User: The target is RuvC, the bacterial crossover junction endodeoxyribonuclease: MLILGLDPGSLSFGIGILRKEKGHFAHIHSETIKLKDKDFVLRMQELWDRLEKLTAAFPVDQAAMEEGFLGKNIRSMSLLSMVRGVALAALLNRRLPLSLYAPRQIKLALTGYGNADKEQVAKMAALVLNIKGRKLGMDESDALAVAYCHGVNHR

The starting design is a 93-residue minibinder: DEKERDNEIALKNIKSSFKQILYYIKKGDKEMALVFIQLAYRHKRVLEDGGDSESFDEKTRFLDDLFEDNENLEELLKDGKFEKLEKILKKYI

Modelled complex:
Amino acid sequence: MLILGLDPGSLSFGIGILRKEKGHFAHIHSETIKLKDKDFVLRMQELWDRLEKLTAAFPVDQAAMEEGFLGKNIRSMSLLSMVRGVALAALLNRRLPLSLYAPRQIKLALTGYGNADKEQVAKMAALVLNIKGRKLGMDESDALAVAYCHGVNHR
Amino acid sequence: DEKERDNEIALKNIKSSFKQILYYIKKGDKEMALVFIQLAYRHKRVLEDGGDSESFDEKTRFLDDLFEDNENLEELLKDGKFEKLEKILKKYI
């Protein structure tokens, strides 16, 4: 079973793909999609195109994303919500089921601590997935963490 | 409440960790098996913080034996007692 984890961002978008097989998780693919156009709408078109390519190249069965949260900056929250909406639409277009996970649940699954910081999460993601000799970007790590949490809690 | 939800999550995470220990033992990868033994210990500590001894009675009590006594999972791995370790883990997954 292939699980796609998503870490949304308006300028960088995290991708993580894991294979779950008999309770074991293997790293298949991860990347950070850099969205560099000055025009937000053009960045969203690029995101859509990249997600379509990704889901065509990898036979993903299920997708997972971190739940949205309320911040103090309304403009940033609005932009991020639209990014999450584009990602959701791309998944729906492929008929991929999407699950949402709270940040605390993701942190617990990887580290055993619901209040783990980002460095602790990134370190444990590499450890549990046996990733050696390669430094993961922060967005990659967060996306892999969501995918791992989904694989532990699925069903 | 939040503590009860954390306990349910921790139980799922412990079971997942046990399956991963089992996988790496069979693969002969002690280093990775140890990673998941240590992660299981962390999840067990979540249960201790949220535990009411009457609420966590029979379903969680077996974990104390696995982490404290002569059947400590880390010591069994270190001593190379893989068949015993596998037998124990299969009982709880």
């Amino acid at each position: 079973m292939l699980i796609l984890g998503l870490d949304p961002g308006s300028l960088s978008f995290g991708i993580g793909i894991l294979r779950k097989e008999k309770g074991h998780f293997a790293h298949i693919h991860s990347e950070t999609i850099k969205l560099k156009d000055k025009d937000f709408v053009l960045r969203m078109q690029e995101l859509w195109d990249r997600l379509e390519k990704l889901t065509a190249a990898f036979p993903v069965d299920q997708a997972a994303m971190e739940e949205g949260f309320l911040g103090k900056n309304i403009r940033s929250m609005s932009l991020l919500s639209m990014v999450r909406g584009v990602a959701l639409a791309a998944l729906l277009n492929r008929r991929l089921p999407l699950s949402l996970y709270a940040p605390r649940q993701i942190k617990l699954a990887l580290t055993g601590y619901g209040n783990a910081d980002k460095e602790q999460v990134a370190k444990m993601a590499a450890l549990v997935l046996n990733i050696k000799g390669r430094k993961l970007g922060m967005d990659e790590s967060d996306a892999l963490a969501v995918a791992y949490c989904h694989g532990v809690n699925h069903r | 409440d939040e503590k009860e939800r954390d306990n349910e999550i921790a139980l799922k995470n412990i079971k997942s960790s046990f399956k991963q220990i089992l996988y790496y033992i069979k693969k002969g990868d002690k280093e990775m098996a140890l990673v998941f033994i240590q992660l299981a210990y962390r999840h067990k500590r979540v249960l201790e913080d949220g535990g009411d001894s009457e609420s966590f009675d029979e379903k969680t009590r077996f974990l104390d034996d696995l982490f404290e006594d002569n059947e400590n999972l880390e010591e069994l791995l270190k001593d190379g007692k893989f068949e015993k370790l596998e037998k124990i883990l299969k009982k709880y997954i």

Where do they meet?

Reply: Binder helix 1 runs from target Arg104 and Gln105, past Val152 and Tyr148, to His24 and Phe25. Helix 2 covers target Leu108 to Thr111, along with Leu127, Val128 and Asn130. All structures and binding outcomes here are in silico predictions, not measurements.

Each trial mutates the baseline, the best design so far. Mutated residues belong to the binder, and the partners they touch belong to the target.

User: What does Asp6Ala + Leu39His do?

Reply: Asp6 in helix 1 forms a salt bridge with Arg104, and Leu39 in helix 2 rests against Thr111. Computed binding goes down. His39 keeps that contact and hydrogen-bonds to the Ala109 backbone, but Ala6 has no steady partner. Losing the charge pair may be the cost, though neither mutation is tested alone.

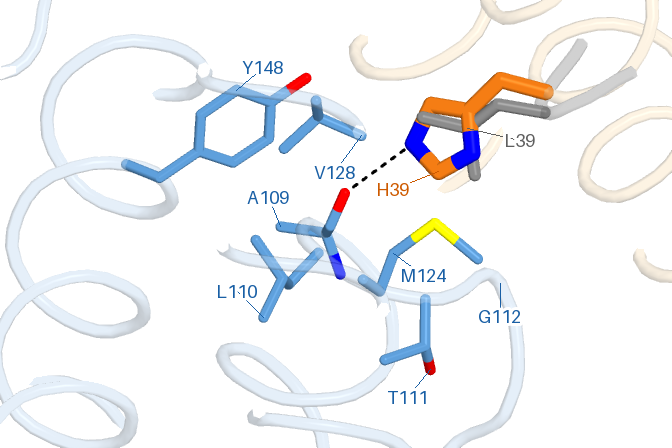
Leu39His near target Ala109 and Thr111, with the old side chain gray, the new one orange and target residues blue. Dashes in these pictures mark polar contacts in a single prediction; the description keeps to bonds found in a majority of the models.

User: And Met32Ala + Leu39Met?

Reply: Met32 in helix 2 lies against Asn130, and Leu39 against Thr111. The variant underperforms in silico. Met39 shifts to Leu110 and Met124, and binder His43 gains contacts, but Ala32 no longer reaches Asn130, a loss that may outweigh those gains.

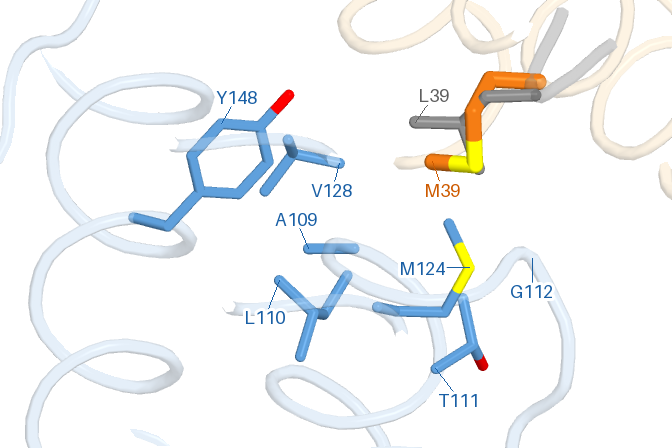
Leu39Met beside target Leu110, Thr111 and Met124.

User: How about Tyr23Gln + Tyr24Asn + Val46Ala?

Reply: Both helix 1 tyrosines lean on His24, with Tyr24 also hydrogen-bonding to it, while Val46 in helix 2 meets Leu108. Computed binding goes down sharply, and no reliable binding arrangement emerges. Trimming side chains at both ends of the site plausibly removes too much packing surface.

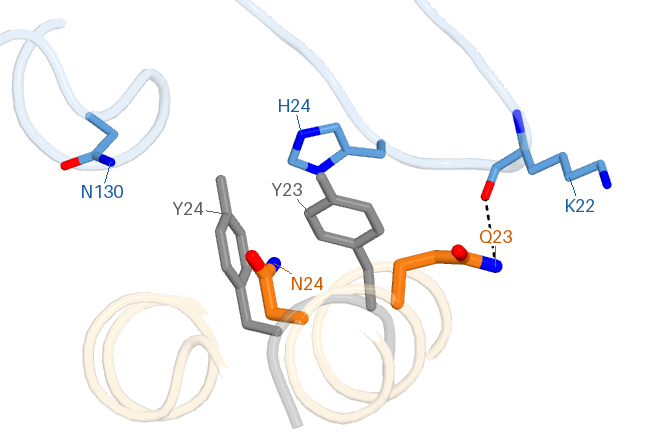
Tyr23Gln + Tyr24Asn around target Lys22 and His24.

User: What happens with Gln20Arg + Asp29Glu?

Reply: Gln20 in helix 1 sits against Phe25 and hydrogen-bonds to Tyr148, while Asp29, in a loop, grazes Asn130. This pair underperforms the baseline in silico. Arg20 keeps Phe25 but loses the hydrogen bond, and Glu29 holds no lasting contact. Arginine may be too long for the space glutamine fills.

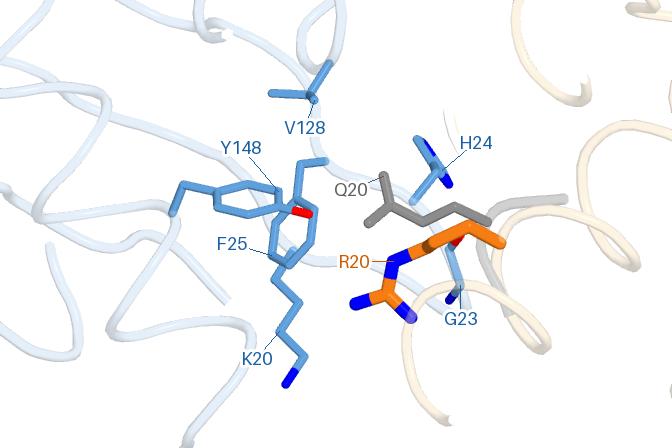
Gln20Arg with target Phe25 and Tyr148.

User: What about Tyr23Phe + Val35Arg + Arg42Val?

Reply: Tyr23 touches His24. In helix 2, Val35 touches Leu127 and Arg42 hydrogen-bonds to the Thr111 backbone. Computed binding goes far down, leaving the binder's placement uncertain. Valine's side chain cannot make that bond, and Arg35 would put a charge beside a nonpolar patch, so either could contribute.

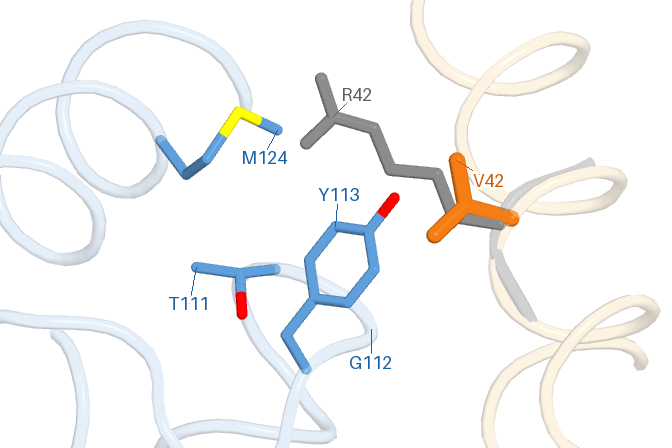
Arg42Val near target Thr111, Gly112 and Tyr113.

User: And Gln20Tyr + Phe36Lys?

Reply: Gln20 spans Phe25 and Tyr148, and Phe36 in helix 2 covers Val128. The variant underperforms badly in silico, with no dependable model of the complex. Tyrosine may crowd position 20, and charged lysine is probably a poor substitute for a ring against valine.

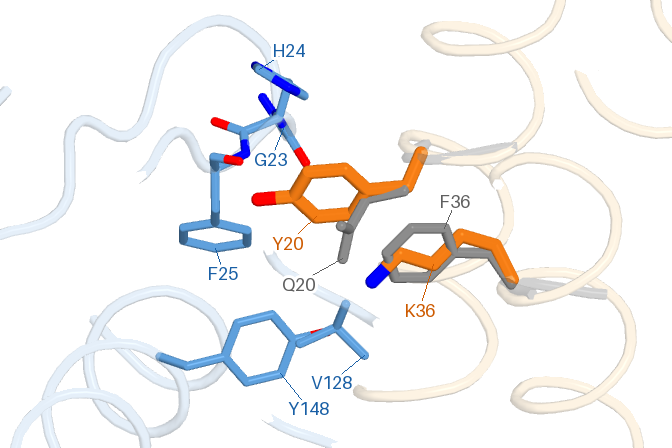
Gln20Tyr + Phe36Lys laid onto the earlier design's pose, near target Phe25, Val128 and Tyr148.

User: What comes of Leu39Arg + Arg42Asp?

Reply: Both old residues engage Thr111, Leu39 by packing and Arg42 through its backbone. Computed binding holds about level, so the baseline stays. Arg39 hydrogen-bonds to the Leu110 and Thr111 backbones and lies along Met124 and Val128, while Asp42 only brushes the target. The new arginine seems to take over the old one's job.

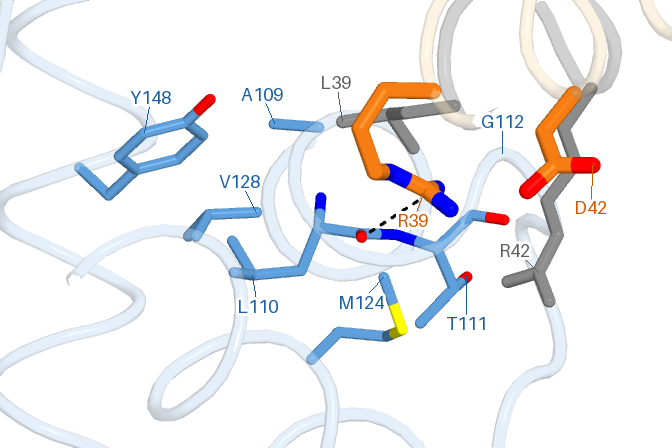
Leu39Arg + Arg42Asp beside target Leu110, Thr111 and Met124.

User: How does Ser16Thr + Phe36Tyr fare?

Reply: Ser16 in helix 1 touches Val152, and Phe36 touches Val128. Here computed binding goes down. Both contacts survive, Thr16 adds Phe25, and Tyr36 hydrogen-bonds to the Val128 backbone. However, binder Gln20 loses its bond to Tyr148 and binder Lys19 leaves Gly23, suggesting that the added bulk disturbs the neighboring fit.

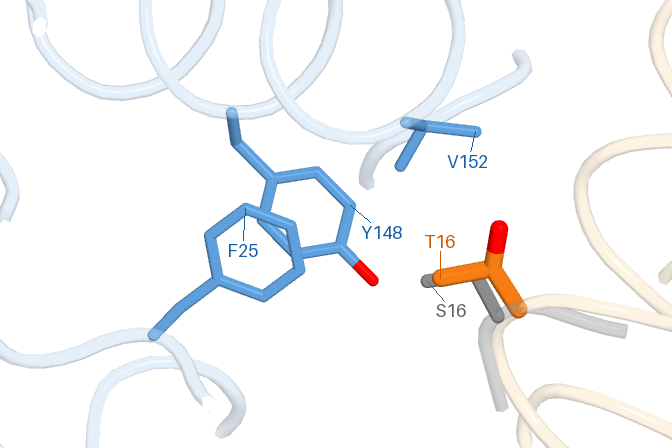
Ser16Thr among target Phe25, Tyr148 and Val152.

User: And Asp6Glu + Val35Leu?

Reply: Asp6 pairs with Arg104, and Val35 rests on Leu127. The variant roughly ties in silico and is not kept. Glu6 preserves the salt bridge and Leu35 adds Val128, while binder Asn13 loses Ala109. Both positions appear to tolerate a longer side chain of the same chemistry.

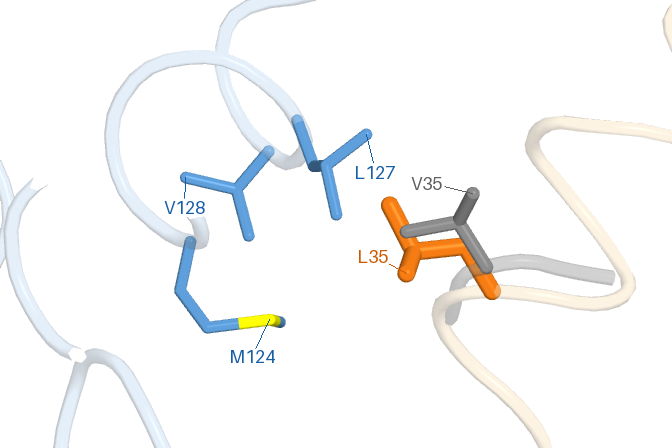
Val35Leu near target Leu127 and Val128.

User: What does Gln20Tyr + Tyr24Trp do?

Reply: Gln20 hydrogen-bonds to Tyr148, and Tyr24 to His24. Computed binding goes down steeply, and the contacts cannot be assigned with confidence. Both trials containing Tyr20 fare badly, which hints at limited room there, although each carries another mutation.

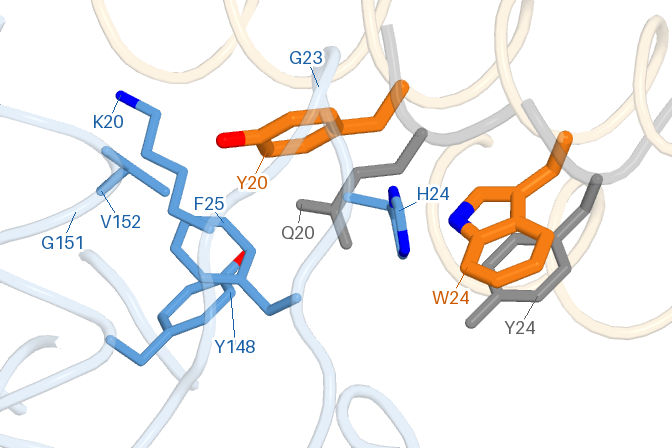
Gln20Tyr + Tyr24Trp with target His24, Phe25 and Tyr148.

User: What about Tyr24Ser + Leu39Trp?

Reply: Tyr24 packs and hydrogen-bonds with His24, while Leu39 meets Thr111. In silico, this underperforms by a wide margin, without a trustworthy pose. Serine may be too short to reach His24, or tryptophan too broad for position 39.

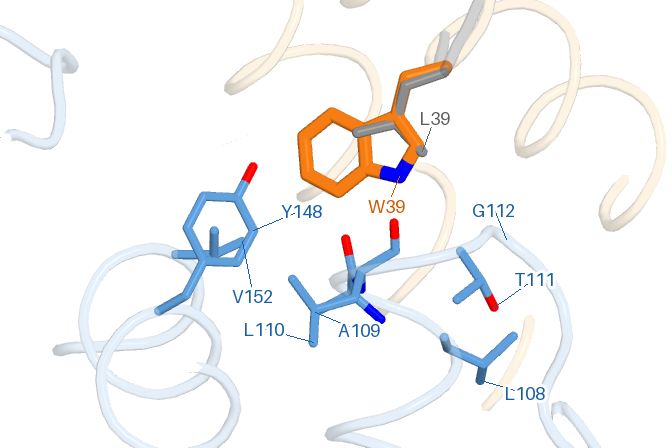
Leu39Trp laid onto the earlier design's pose, near target Ala109, Thr111 and Tyr148.

User: And Lys12Leu + Leu39Trp?

Reply: Lys12 in helix 1 only skims Val152 and Asn153, and Leu39 sits on Thr111. Computed binding again goes far down, with no clear placement. Since Lys12 has little contact to lose, suspicion falls on the shared tryptophan, whose rigid rings may not fit where flexible arginine does.

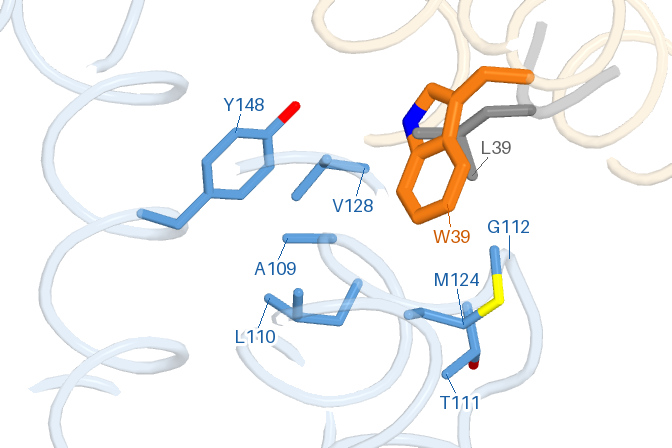
Leu39Trp beside target Thr111, Met124 and Val128.

User: What happens with Ile9Phe + Lys12Asn?

Reply: Ile9 in helix 1 lies against Gln105 and Leu108, and Lys12 grazes Val152 and Asn153. The pair outperforms in silico and becomes the baseline. Phe9 packs against Gln105 and Asn153, Asn12 hydrogen-bonds to Asn153, and binder His43 gains Gly112 and a bond to the Leu108 backbone. The broad ring and short amide may seat the helices better, but their shares cannot be separated.

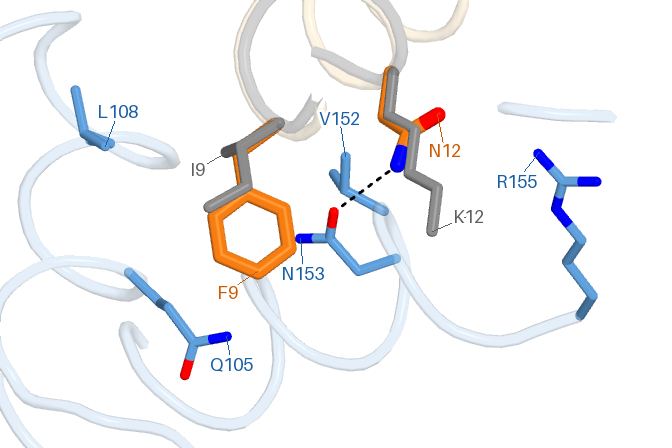
Ile9Phe + Lys12Asn near target Gln105, Leu108 and Asn153.

User: How about Glu2Gln + Phe9Trp?

Reply: Glu2, at the start of helix 1, touches Arg104, and Phe9 touches Gln105 and Asn153. Computed binding goes up, and both mutations are carried forward. Gln2 stays against Arg104, while Trp9 spreads over Arg104, Gln105 and Leu108. The larger ring plausibly covers more of their nonpolar portions, though Gln2 may also contribute.

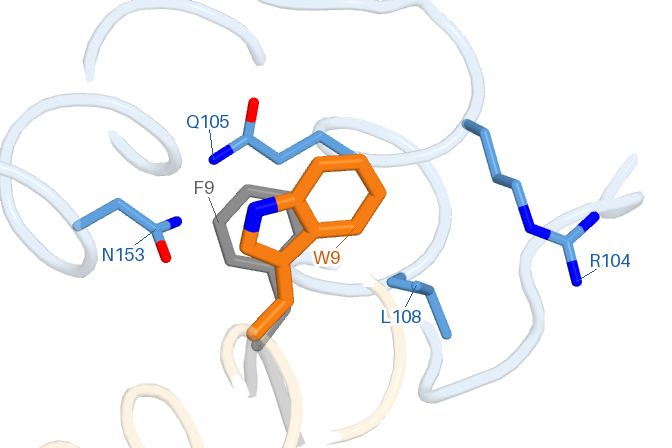
Phe9Trp with target Arg104, Gln105 and Leu108.

User: And Asp6Glu + Lys19Glu + His43Asn?

Reply: Asp6 pairs with Arg104, and Lys19 in helix 1 touches Gly23. His43 in helix 2 hydrogen-bonds to the Leu108 backbone and packs against Leu108, Ala109 and Gly112. The trio outperforms in silico, making it the baseline. Glu6 keeps the salt bridge, Glu19 keeps Gly23, and Asn43 keeps only the hydrogen bond. Binder Arg42 gains Gly112, but other contacts vanish, including a salt bridge from binder Glu31 to target Lys132. The contacts do not explain this gain.

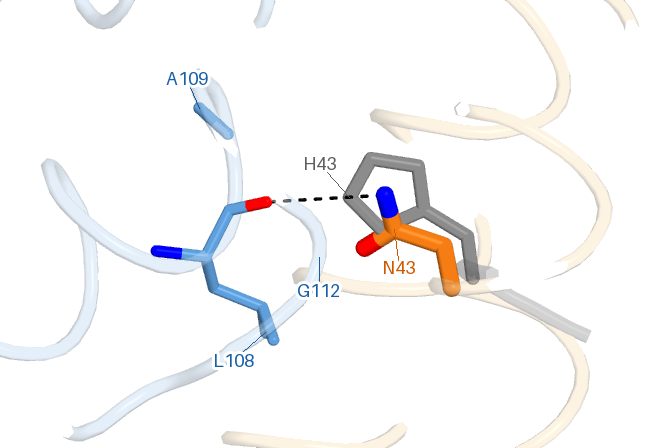
His43Asn beside target Leu108, Ala109 and Gly112.

User: What does Asn13Thr + Gln20Glu do?

Reply: Asn13 in helix 1 rests on Ala109, and Gln20 engages Phe25 and Tyr148. Computed binding is essentially unchanged, and the baseline stands. Thr13 keeps Ala109, while Glu20 trades the Tyr148 bond for bonds to His24 and the Phe25 backbone. Being glutamine's size, glutamate apparently makes an even exchange.

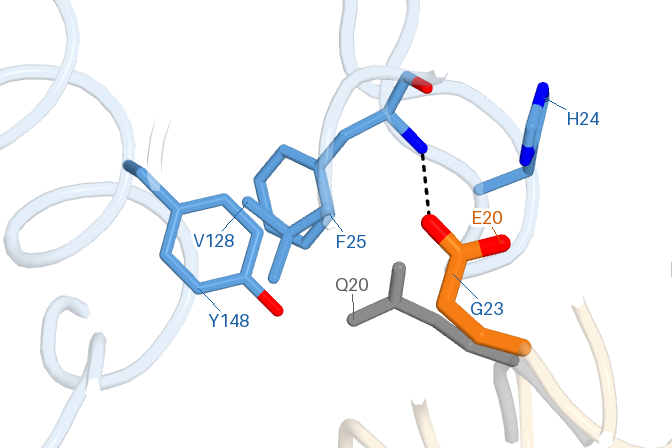
Gln20Glu among target His24, Phe25 and Tyr148.

User: What about Glu6Asn + Gln20Arg + Phe36Tyr?

Reply: Glu6 pairs with Arg104, Gln20 bonds to Tyr148, and Phe36 covers Val128. The variant underperforms heavily in silico. The binder shifts, putting Asn6 against Lys53, Tyr36 on the His27 and Ile28 backbones, and Arg20 near the like charge of Arg134. Altering three anchors together probably destabilizes the original pose.

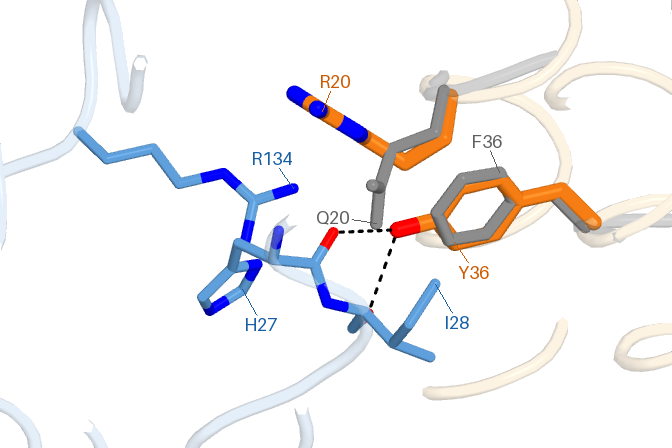
Gln20Arg + Phe36Tyr near target His27, Ile28 and Arg134, with the old binder laid onto the new pose.

User: And Trp9Thr + Asn13Thr + Gln20Glu?

Reply: Trp9 covers Arg104, Gln105 and Leu108, Asn13 touches Ala109, and Gln20 meets Phe25 and Tyr148. Computed binding stays about the same, so nothing is kept. Thr13 and Glu20 behave as before, while Thr9 hydrogen-bonds to Gln105 and Asn153, and binder Arg5 gains a salt bridge with Glu67. Since the other two mutations are neutral together, these polar contacts may compensate for the lost ring.

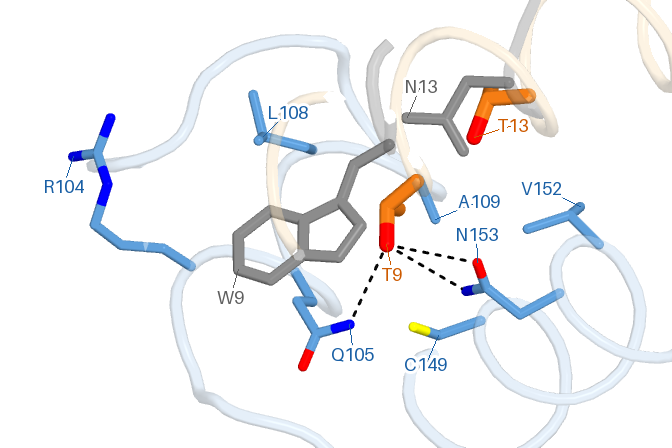
Trp9Thr + Asn13Thr near target Gln105, Ala109 and Asn153.

User: Which design is best overall?

Reply: The one carrying Glu2Gln + Asp6Glu + Ile9Trp + Lys12Asn + Lys19Glu + His43Asn far outperforms the start in silico, with a confidently predicted interface: DQKERENEWALNNIKSSFEQILYYIKKGDKEMALVFIQLAYRNKRVLEDGGDSESFDEKTRFLDDLFEDNENLEELLKDGKFEKLEKILKKYI

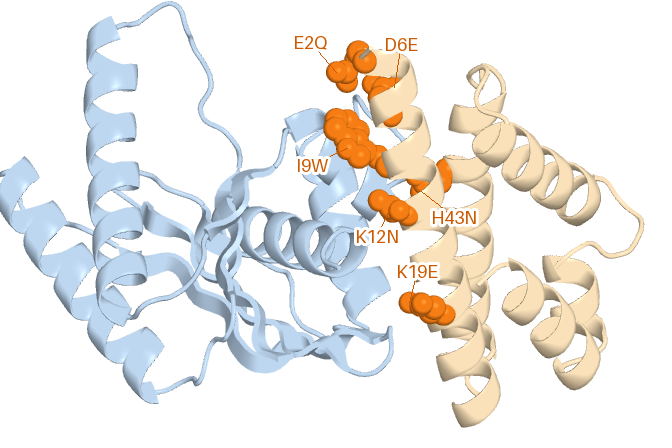
The final complex, with the target pale blue, the binder pale orange and side chains that differ from the start as orange spheres.

User: What does this target want from a binder?

Reply: On helix 1, the predictions favor an acidic residue at position 6 for target Arg104. Position 9 suits an aromatic ring against target Gln105, although hydrogen-bonding threonine appears comparable, and a short amide at 12 suits target Asn153. Toward target Val152, Phe25 and His24, they favor a small Ser16, glutamine or glutamate at 20, and retaining the tyrosines at 23 and 24.

On helix 2, they favor nonpolar Met32, Phe36 and Leu39 against target Asn130, Val128 and Thr111, respectively. The target backbone at Leu108 and Thr111 takes hydrogen bonds from binder Asn43 and an arginine at 42, or alternatively at 39.

They argue against tryptophan at 39, arginine or tyrosine at 20, lysine or tyrosine at 36, and removing the charge at 6. Each of those warnings is an inference from mutations made in combination.